Mutating a nanobody against a nuclear transport factor 2 family protein

The target was a nuclear transport factor 2 family protein from Bacteroidota, or possibly one domain of it. All structures and binding effects described here were computed, and none was measured.

Target sequence: MNMYKTESEKIQEVIELYFTGLYKGKKELLEEAFHQKMQLFGDINGEPYYREVGDFLDGVAKRESPESLGEDFRMKILSLEILGNIAVTKLHVPMFEFNYFDYLLLHKINGKWTVVSKSFIHFEN

Starting nanobody: QLQLVESGGGLVQAGGSMRLSCAASRNIDSFLTGWHRQAPGKQRELVAKIYYDKIDYADSVKGRFTISRDNTKNTVYLQMNSLKVEDTAVYYCAAVDPSEERYYWGQGTQVTVSS

A model of the two together, with the target as the first chain:
Amino acid sequence: MNMYKTESEKIQEVIELYFTGLYKGKKELLEEAFHQKMQLFGDINGEPYYREVGDFLDGVAKRESPESLGEDFRMKILSLEILGNIAVTKLHVPMFEFNYFDYLLLHKINGKWTVVSKSFIHFEN
Amino acid sequence: QLQLVESGGGLVQAGGSMRLSCAASRNIDSFLTGWHRQAPGKQRELVAKIYYDKIDYADSVKGRFTISRDNTKNTVYLQMNSLKVEDTAVYYCAAVDPSEERYYWGQGTQVTVSS
Repeated sequence: MNMYKTESEKIQEVIELYFTGLYKGKKELLEEAFHQKMQLFGDINGEPYYREVGDFLDGVAKRESPESLGEDFRMKILSLEILGNIAVTKLHVPMFEFNYFDYLLLHKINGKWTVVSKSFIHFEN
Repeated sequence: QLQLVESGGGLVQAGGSMRLSCAASRNIDSFLTGWHRQAPGKQRELVAKIYYDKIDYADSVKGRFTISRDNTKNTVYLQMNSLKVEDTAVYYCAAVDPSEERYYWGQGTQVTVSS
């Protein structure tokens, strides 16, 4: 058995923190996945969206989670590309009546993969 | 920061009609809005939802209930026709802001359908 994890496996663990943090409403898991300077950009029906990571985390902590609302967990990785110490992943994040699609950018910093930015869009179910 | 207030509930005889209203405290044009209900001893269930031109209904109310929205009044409506005793429940207005990624709920209004 291989005792070493691939970079892909390491990134997938970070993405699982992201998914679980969103699904269960656990800001601590998101904090573990995110860089503290992470920026969040998006498009909501053609309108630009921007939020600091702190404001996003506060929102997650204050709202009812998808799990507490009885939503099925259906989040998944659509693609992952790694180039040295940077990576990009495309995610499908169904929650709150919408299909969110995320691009996450990750950097390997001091041996740890960390999400440094998110760009997203949503569509109706 | 968004408040939803339901009105229009009450007592109605089976076969009758009733219209519920949900007034929002601010603009809800970009929100997914809808109605849920909770009967005694049952879990809260979706009744109807509307997002721009997309409308969905629970199977149990299709053809009898109609959801609509007047964005100039920040108000969501539920027209309930051909009411049945099993429609008796507390009806809750709900709104989902896709940018905040969360639900907002009203306090509920009681609908009682008597035989």

Residues are numbered sequentially along each chain, without an antibody numbering scheme.

The starting nanobody leaned mainly on its CDR3 loop. Its V96, P98 and Y103 covered a hydrophobic surface formed by target I44, L69, F96 and F98, while its E100, E101 and R102 gathered around target R63. In CDR2, K49 formed a salt bridge with target E97, and Y51 hydrogen-bonded to target N45 and H122. CDR1 placed L32 against target E97 and F98, and framework W105 hydrogen-bonded to target E64. Each variant was built from, and compared with, the best design so far, called the parent.

1. The first variant combined K54R, E100D and R102L. Binder K54 had rested on target E124, while E100 made a backbone hydrogen bond to target R63 and R102 lay against that arginine. Next to the parent, the variant was predicted to bind far worse. It could not be placed reliably on the target, leaving the cause unknown.

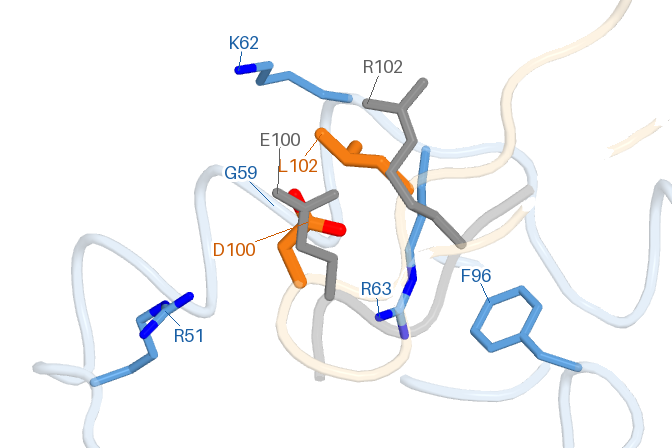
R102L and E100D near target R51, R63 and F96, with old side chains gray, new ones orange and target residues blue. Here and below, any dashes link polar atoms that lie close in one sampled model; the discussion ignores those that don't recur across predictions.

2. E100F, E101Q and R102M changed the binder residues around target R63, including E101, which had formed a salt bridge with it and touched target M95, F96 and Y100. What they produced was weaker predicted binding. F100 lay on target R51 and lost the backbone bond, while Q101 hydrogen-bonded to target R63 and M102 leaned on it. Binder Y51 also lost its bond to target N45. No single mutation could be blamed.

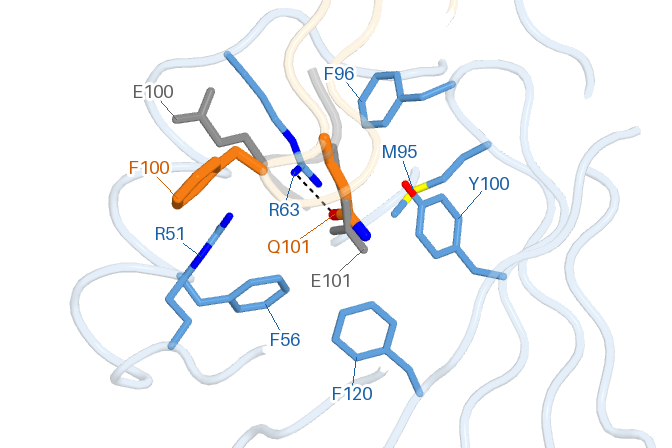
E101Q and E100F with target R51, R63, F96 and Y100.

3. L32R, Y52D and S99D put charges where the binder had touched target E97 and F98, N45, and Y49, respectively. Introduced together, they gave a computed affinity that was severely compromised. No dependable binding arrangement emerged, so the cost of burying charge was only a possible explanation.

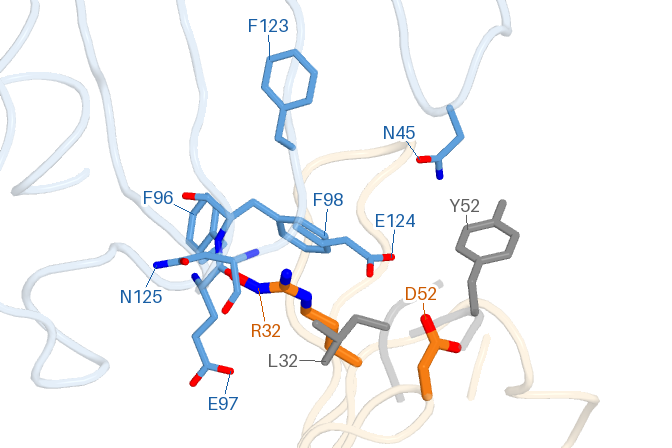
L32R and Y52D with target N45, E97 and F98.

4. L32I moved a branch in the side chain that lay against target E97 and F98. Applied alone, it yielded a far looser binder in the prediction. The complex could not be modelled with confidence. Since both residues are hydrophobic and equal in size, the position probably depended on leucine's shape.

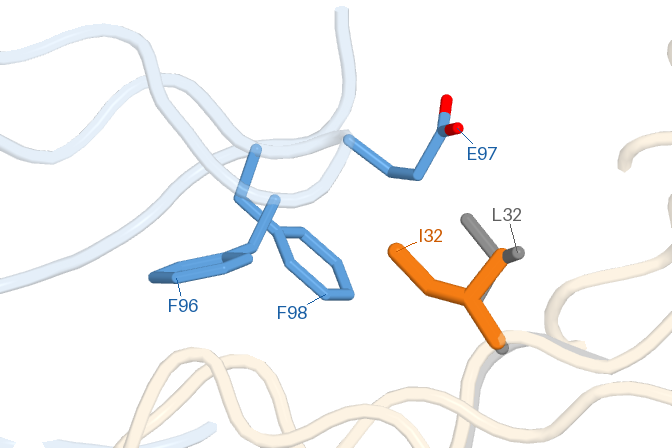
L32I, laid onto the parent's pose, beside target F96, E97 and F98.

5. Consider E101Q alone, which neutralized the glutamate lying among target M95, F96 and Y100 and paired with target R63. Relative to the parent, predicted affinity was greatly raised. Glutamine gave up the salt bridge but kept the packing and a backbone bond to R63. Elsewhere, binder K54 gained a hydrogen bond to the backbone of target N125, and S99 left target Y49. A neutral amide probably cost less than a carboxylate to remove from water in these hydrophobic surroundings. This variant became the parent, and it implicated E100F, R102M or both in the loss in variant 2.

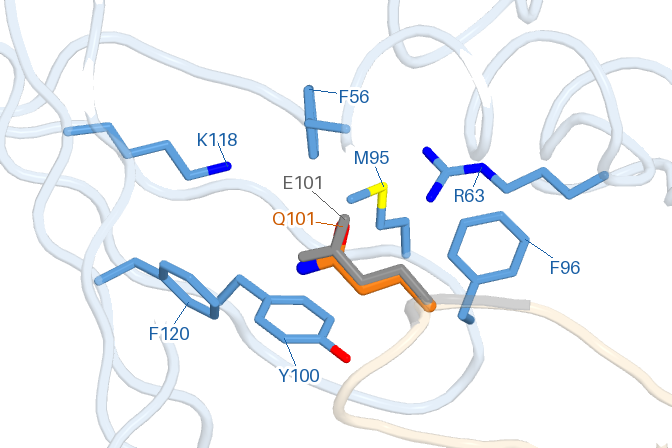
E101Q among target R63, M95, F96 and Y100.

6. D29V and S30G altered CDR1 residues with no lasting target contact, and Y52F removed the hydroxyl from a ring resting on target N45. The substitutions enhanced predicted affinity. V29 still made no steady contact, G30 grazed N45, and F52 packed as tyrosine had, so the contacts did not explain the gain. All three mutations were carried into the new parent.

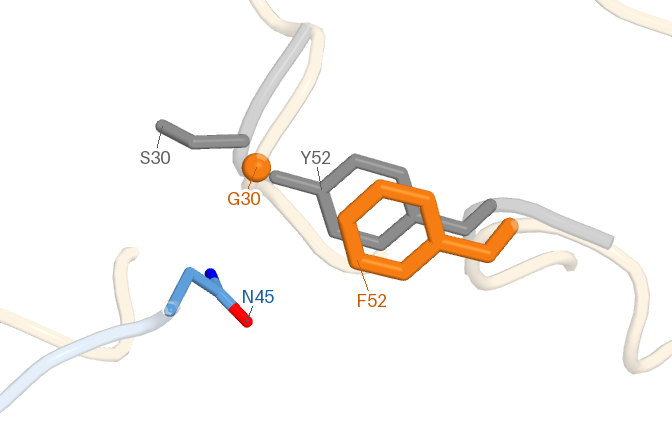
Y52F and S30G beside target N45.

7. L32K, P98F and Y103M came next. Binder L32 had touched target E97 and F98, P98 had nestled against target I44, F98 and H122, and Y103 had covered target L69 and F96 while hydrogen-bonding to E97. Beside the parent, this variant was expected to bind far worse. Its position on the target was uncertain, although a phenylalanine might well have crowded the space that proline filled.

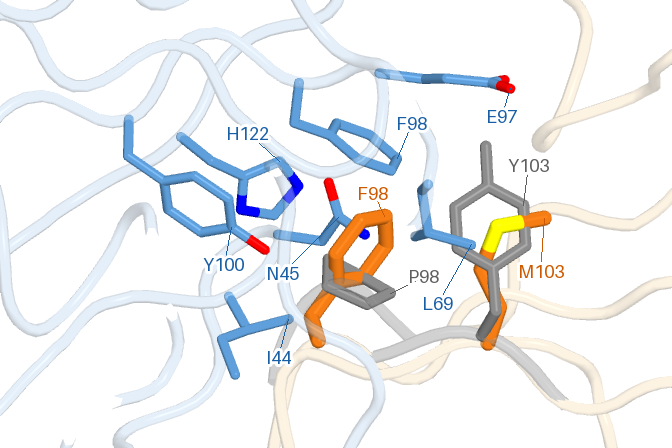
P98F and Y103M with target I44, L69, E97, F98 and H122.

8. Y51F removed the hydroxyl from the residue bonded to target N45 and H122. With it came E100R, reversing a charge that now paired with target R51, and Q101R, beside target M95, F96 and Y100. The result was much weaker modelled binding. F51 kept its packing without the hydrogen bonds, R100 faced the like charge of target R51, and R101 bridged to target D102 but approached target K118. Lost bonds and repulsion plausibly outweighed the new salt bridge.

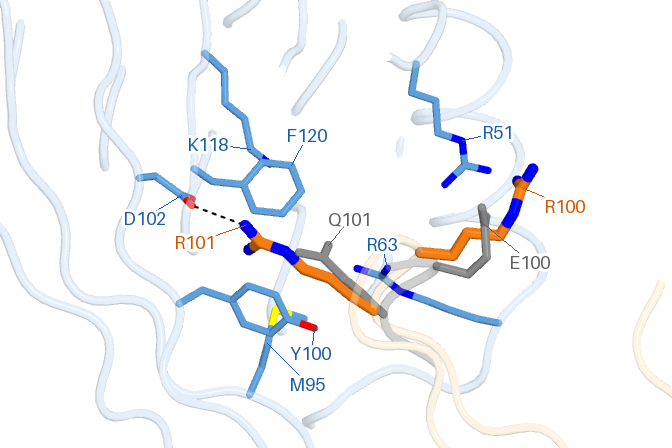
Q101R and E100R with target R51, R63, D102 and K118.

9. Y51T and Y103N replaced the binder tyrosines lying on target F98 and F96, respectively, while S99I enlarged a serine now touching target I44. Together they left predicted affinity badly compromised. No trustworthy structure resulted, but removing both aromatic rings may have cost too much packing.

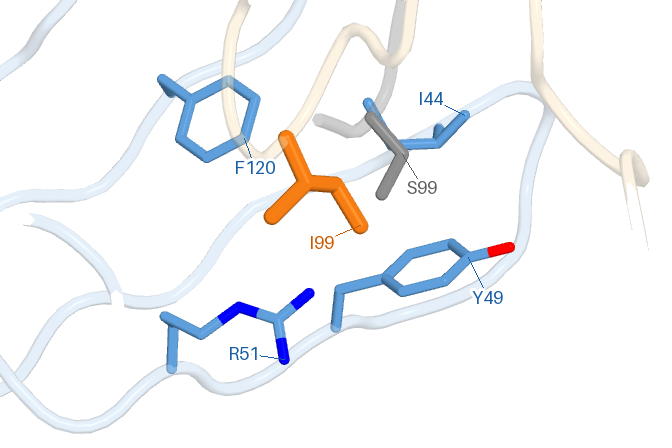
S99I with target I44, Y49, R51 and F120.

10. R102I replaced the binder arginine that lay along target R63. On its own, it was predicted to yield a much looser binder. Isoleucine hardly reached R63, binder Q101 exchanged its backbone bond to that residue for another hydrogen bond, and W105 lost its bond to target E64. The long arginine seemed to support the surrounding interface despite sitting near another positive charge.

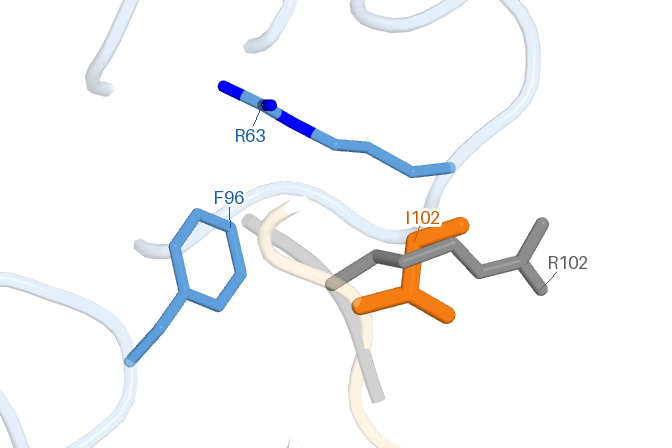
R102I beside target R63 and F96.

11. Take Q101V, at the glutamine that touched target M95, F96 and Y100 and made a backbone bond to target R63. Computed affinity fell far below the parent's. Valine kept the packing but lost that bond. Also gone were binder Y51's bond to target H122, W105's bond to target E64 and V96's contact with target F96. A short, branched side chain apparently changed how the nanobody sat, so removing the charge was not enough here.

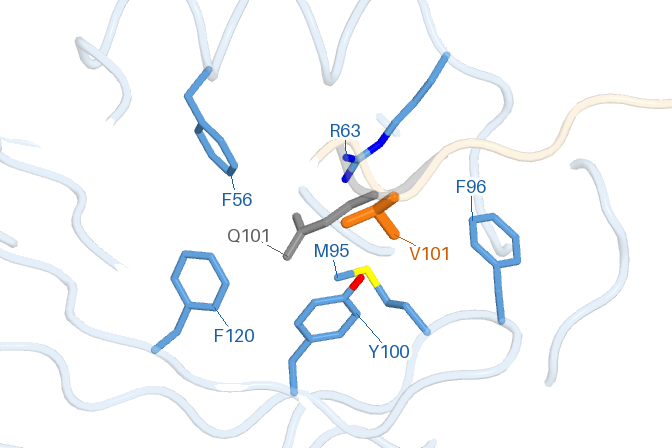
Q101V among target R63, M95, F96 and Y100.

12. G30N and S99R enlarged residues beside target N45 and I44, respectively, and Q101E restored glutamate beside target R63 and M95. These substitutions reduced predicted affinity. N30 only brushed N45, R99 added packing and a backbone bond with target Y49, and E101 regained its salt bridge but left M95. This agreed with a preference for glutamine, without isolating it.

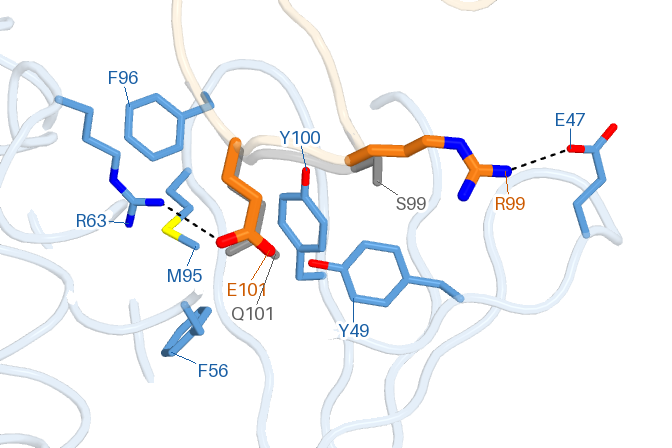
Q101E and S99R with target Y49, R63, M95 and F96.

13. S99A removed the hydroxyl from the serine touching target I44. Next to the parent, the variant was predicted to bind about equally well. Alanine touched both I44 and target Y49, suggesting that the hydroxyl was dispensable. The parent kept its serine.

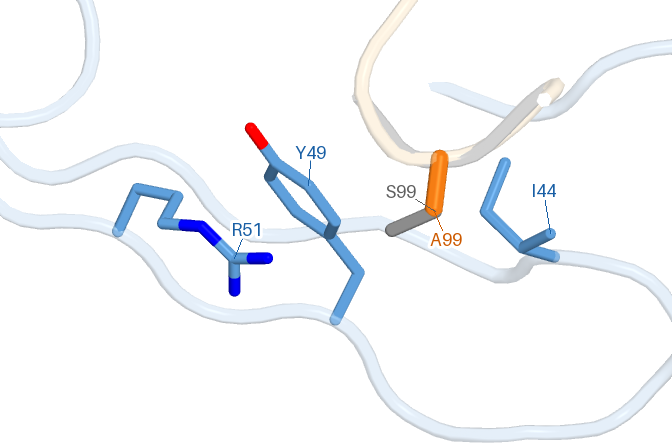
S99A beside target I44, Y49 and R51.

14. Y51Q, P98T and R102E changed the tyrosine bonded to target N45 and H122, the proline against target I44 and F98, and the arginine on target R63. What they produced was far weaker computed binding. With no credible placement on the target, the loss could not be divided among them.

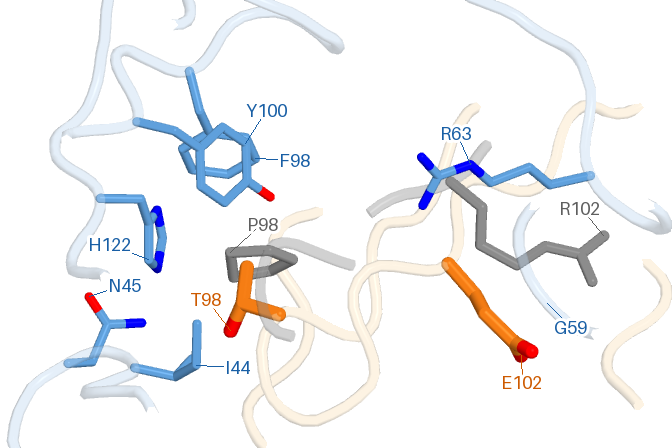
P98T and R102E with target I44, R63, F98 and H122.

15. Y51T and V96A shortened binder residues that both touched target F98, while Y103W enlarged the ring that hydrogen-bonded to target E97. Introduced into the parent, they gave a heavily compromised predicted affinity. T51 touched only target E124, A96 scarcely reached target F96 and F98, and W103 packed without its hydrogen bond. Binder L32 also left target F98, so poorer coverage of that aromatic patch probably contributed.

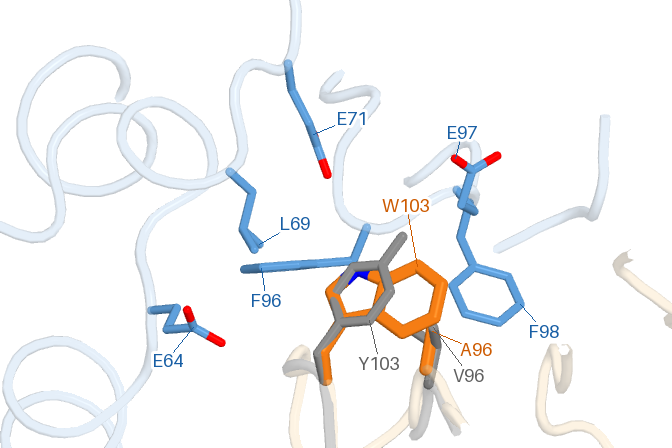
Y103W and V96A with target L69, F96, E97 and F98.

16. S99G, Q101E and Y103R changed the serine on target I44, the glutamine by target R63 and the tyrosine on target L69 and F96. Applied together, they yielded a looser binder in the model. G99 made a backbone bond to target Y49, and E101 and R103 formed salt bridges with target R63 and E97, respectively. However, R103 no longer covered target F96, and binder E100 lost its backbone bond. The added charge pairs apparently failed to compensate.

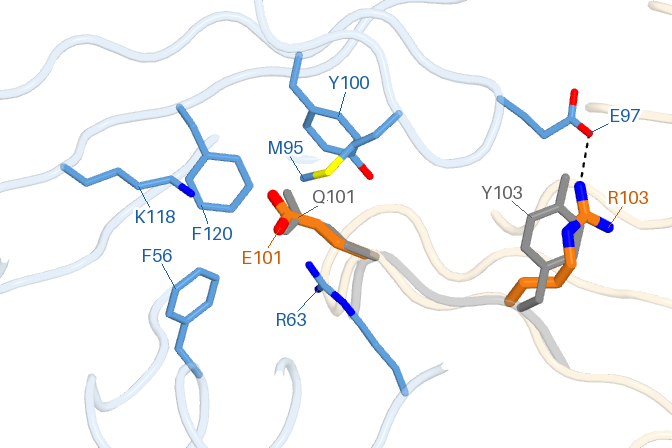
Q101E and Y103R with target R63, M95, E97 and Y100.

17. Consider Y51Q alone, at the tyrosine that bonded to target N45 and H122 and lay on target F98 and E124. Relative to the parent, predicted affinity was sharply lowered. Only the F98 contact survived. Glutamine can form hydrogen bonds, but it probably lacked the reach and rigidity to make these.

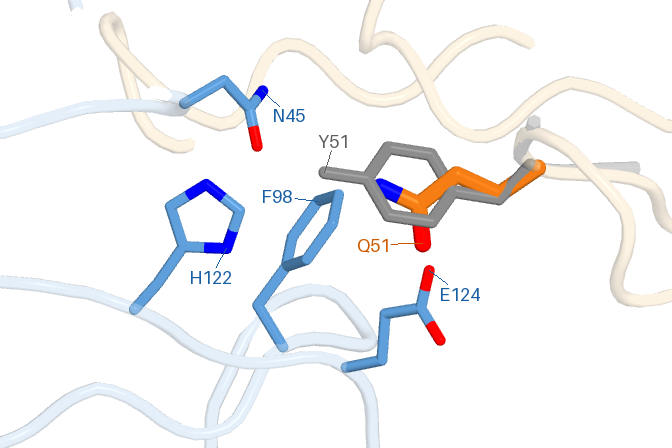
Y51Q with target N45, F98, H122 and E124.

18. L32Y, K54E and Y103H changed the leucine on target E97 and F98, a lysine now only skimming target E124, and the tyrosine on target L69 and F96. The substitutions greatly reduced expected affinity. No reliable complex was available to explain why, though the result fitted the earlier sensitivity of binder position 32.

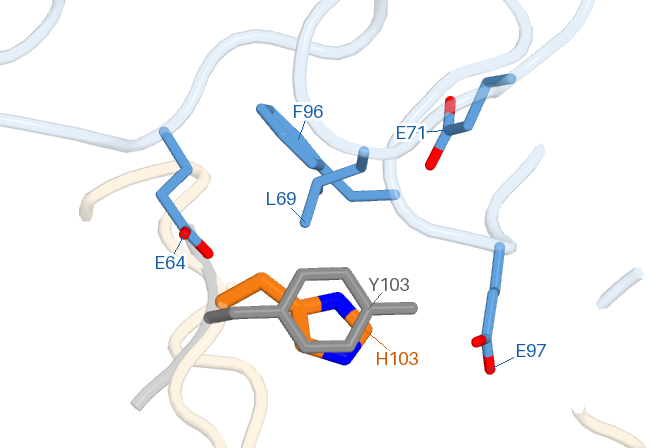
Y103H with target L69, F96 and E97.

The best design overall was variant 6, carrying D29V, S30G, Y52F and E101Q. It was predicted to bind far better than the starting nanobody, and its interface was modelled with confidence.

Final nanobody: QLQLVESGGGLVQAGGSMRLSCAASRNIVGFLTGWHRQAPGKQRELVAKIYFDKIDYADSVKGRFTISRDNTKNTVYLQMNSLKVEDTAVYYCAAVDPSEQRYYWGQGTQVTVSS

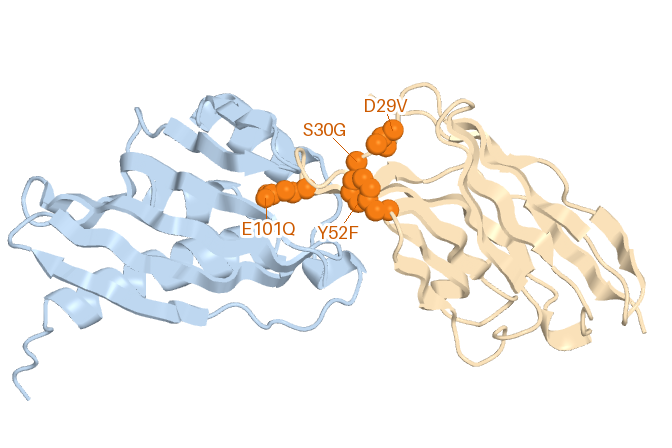
The final complex, with the target pale blue, the binder pale orange and the side chains that differ from the start as orange spheres.

The predictions favored a binder that covered the target's hydrophobic surface around F96 and F98 with L32, V96, P98 and Y103, although only L32 among these was changed alone. The clearest gain came at binder position 101, where neutral, polar glutamine suited the site beside target M95, F96 and Y100 better than glutamate or valine did. The predictions also favored tyrosine at 51, reaching target N45 and H122, and arginine at 102, lying along target R63. The best design further paired binder K49 with target E97, E100 with target R51, and W105 with target E64. Position 99 accepted serine or alanine, while V29, G30 and F52 helped as a group.

By these predictions, the changes to avoid were beta-branched side chains at binder positions 32, 101 and 102, and loss of the tyrosine at 51. Combined mutations also argued, less firmly, against a positive charge facing target R51 and against trading aromatic packing for a salt bridge.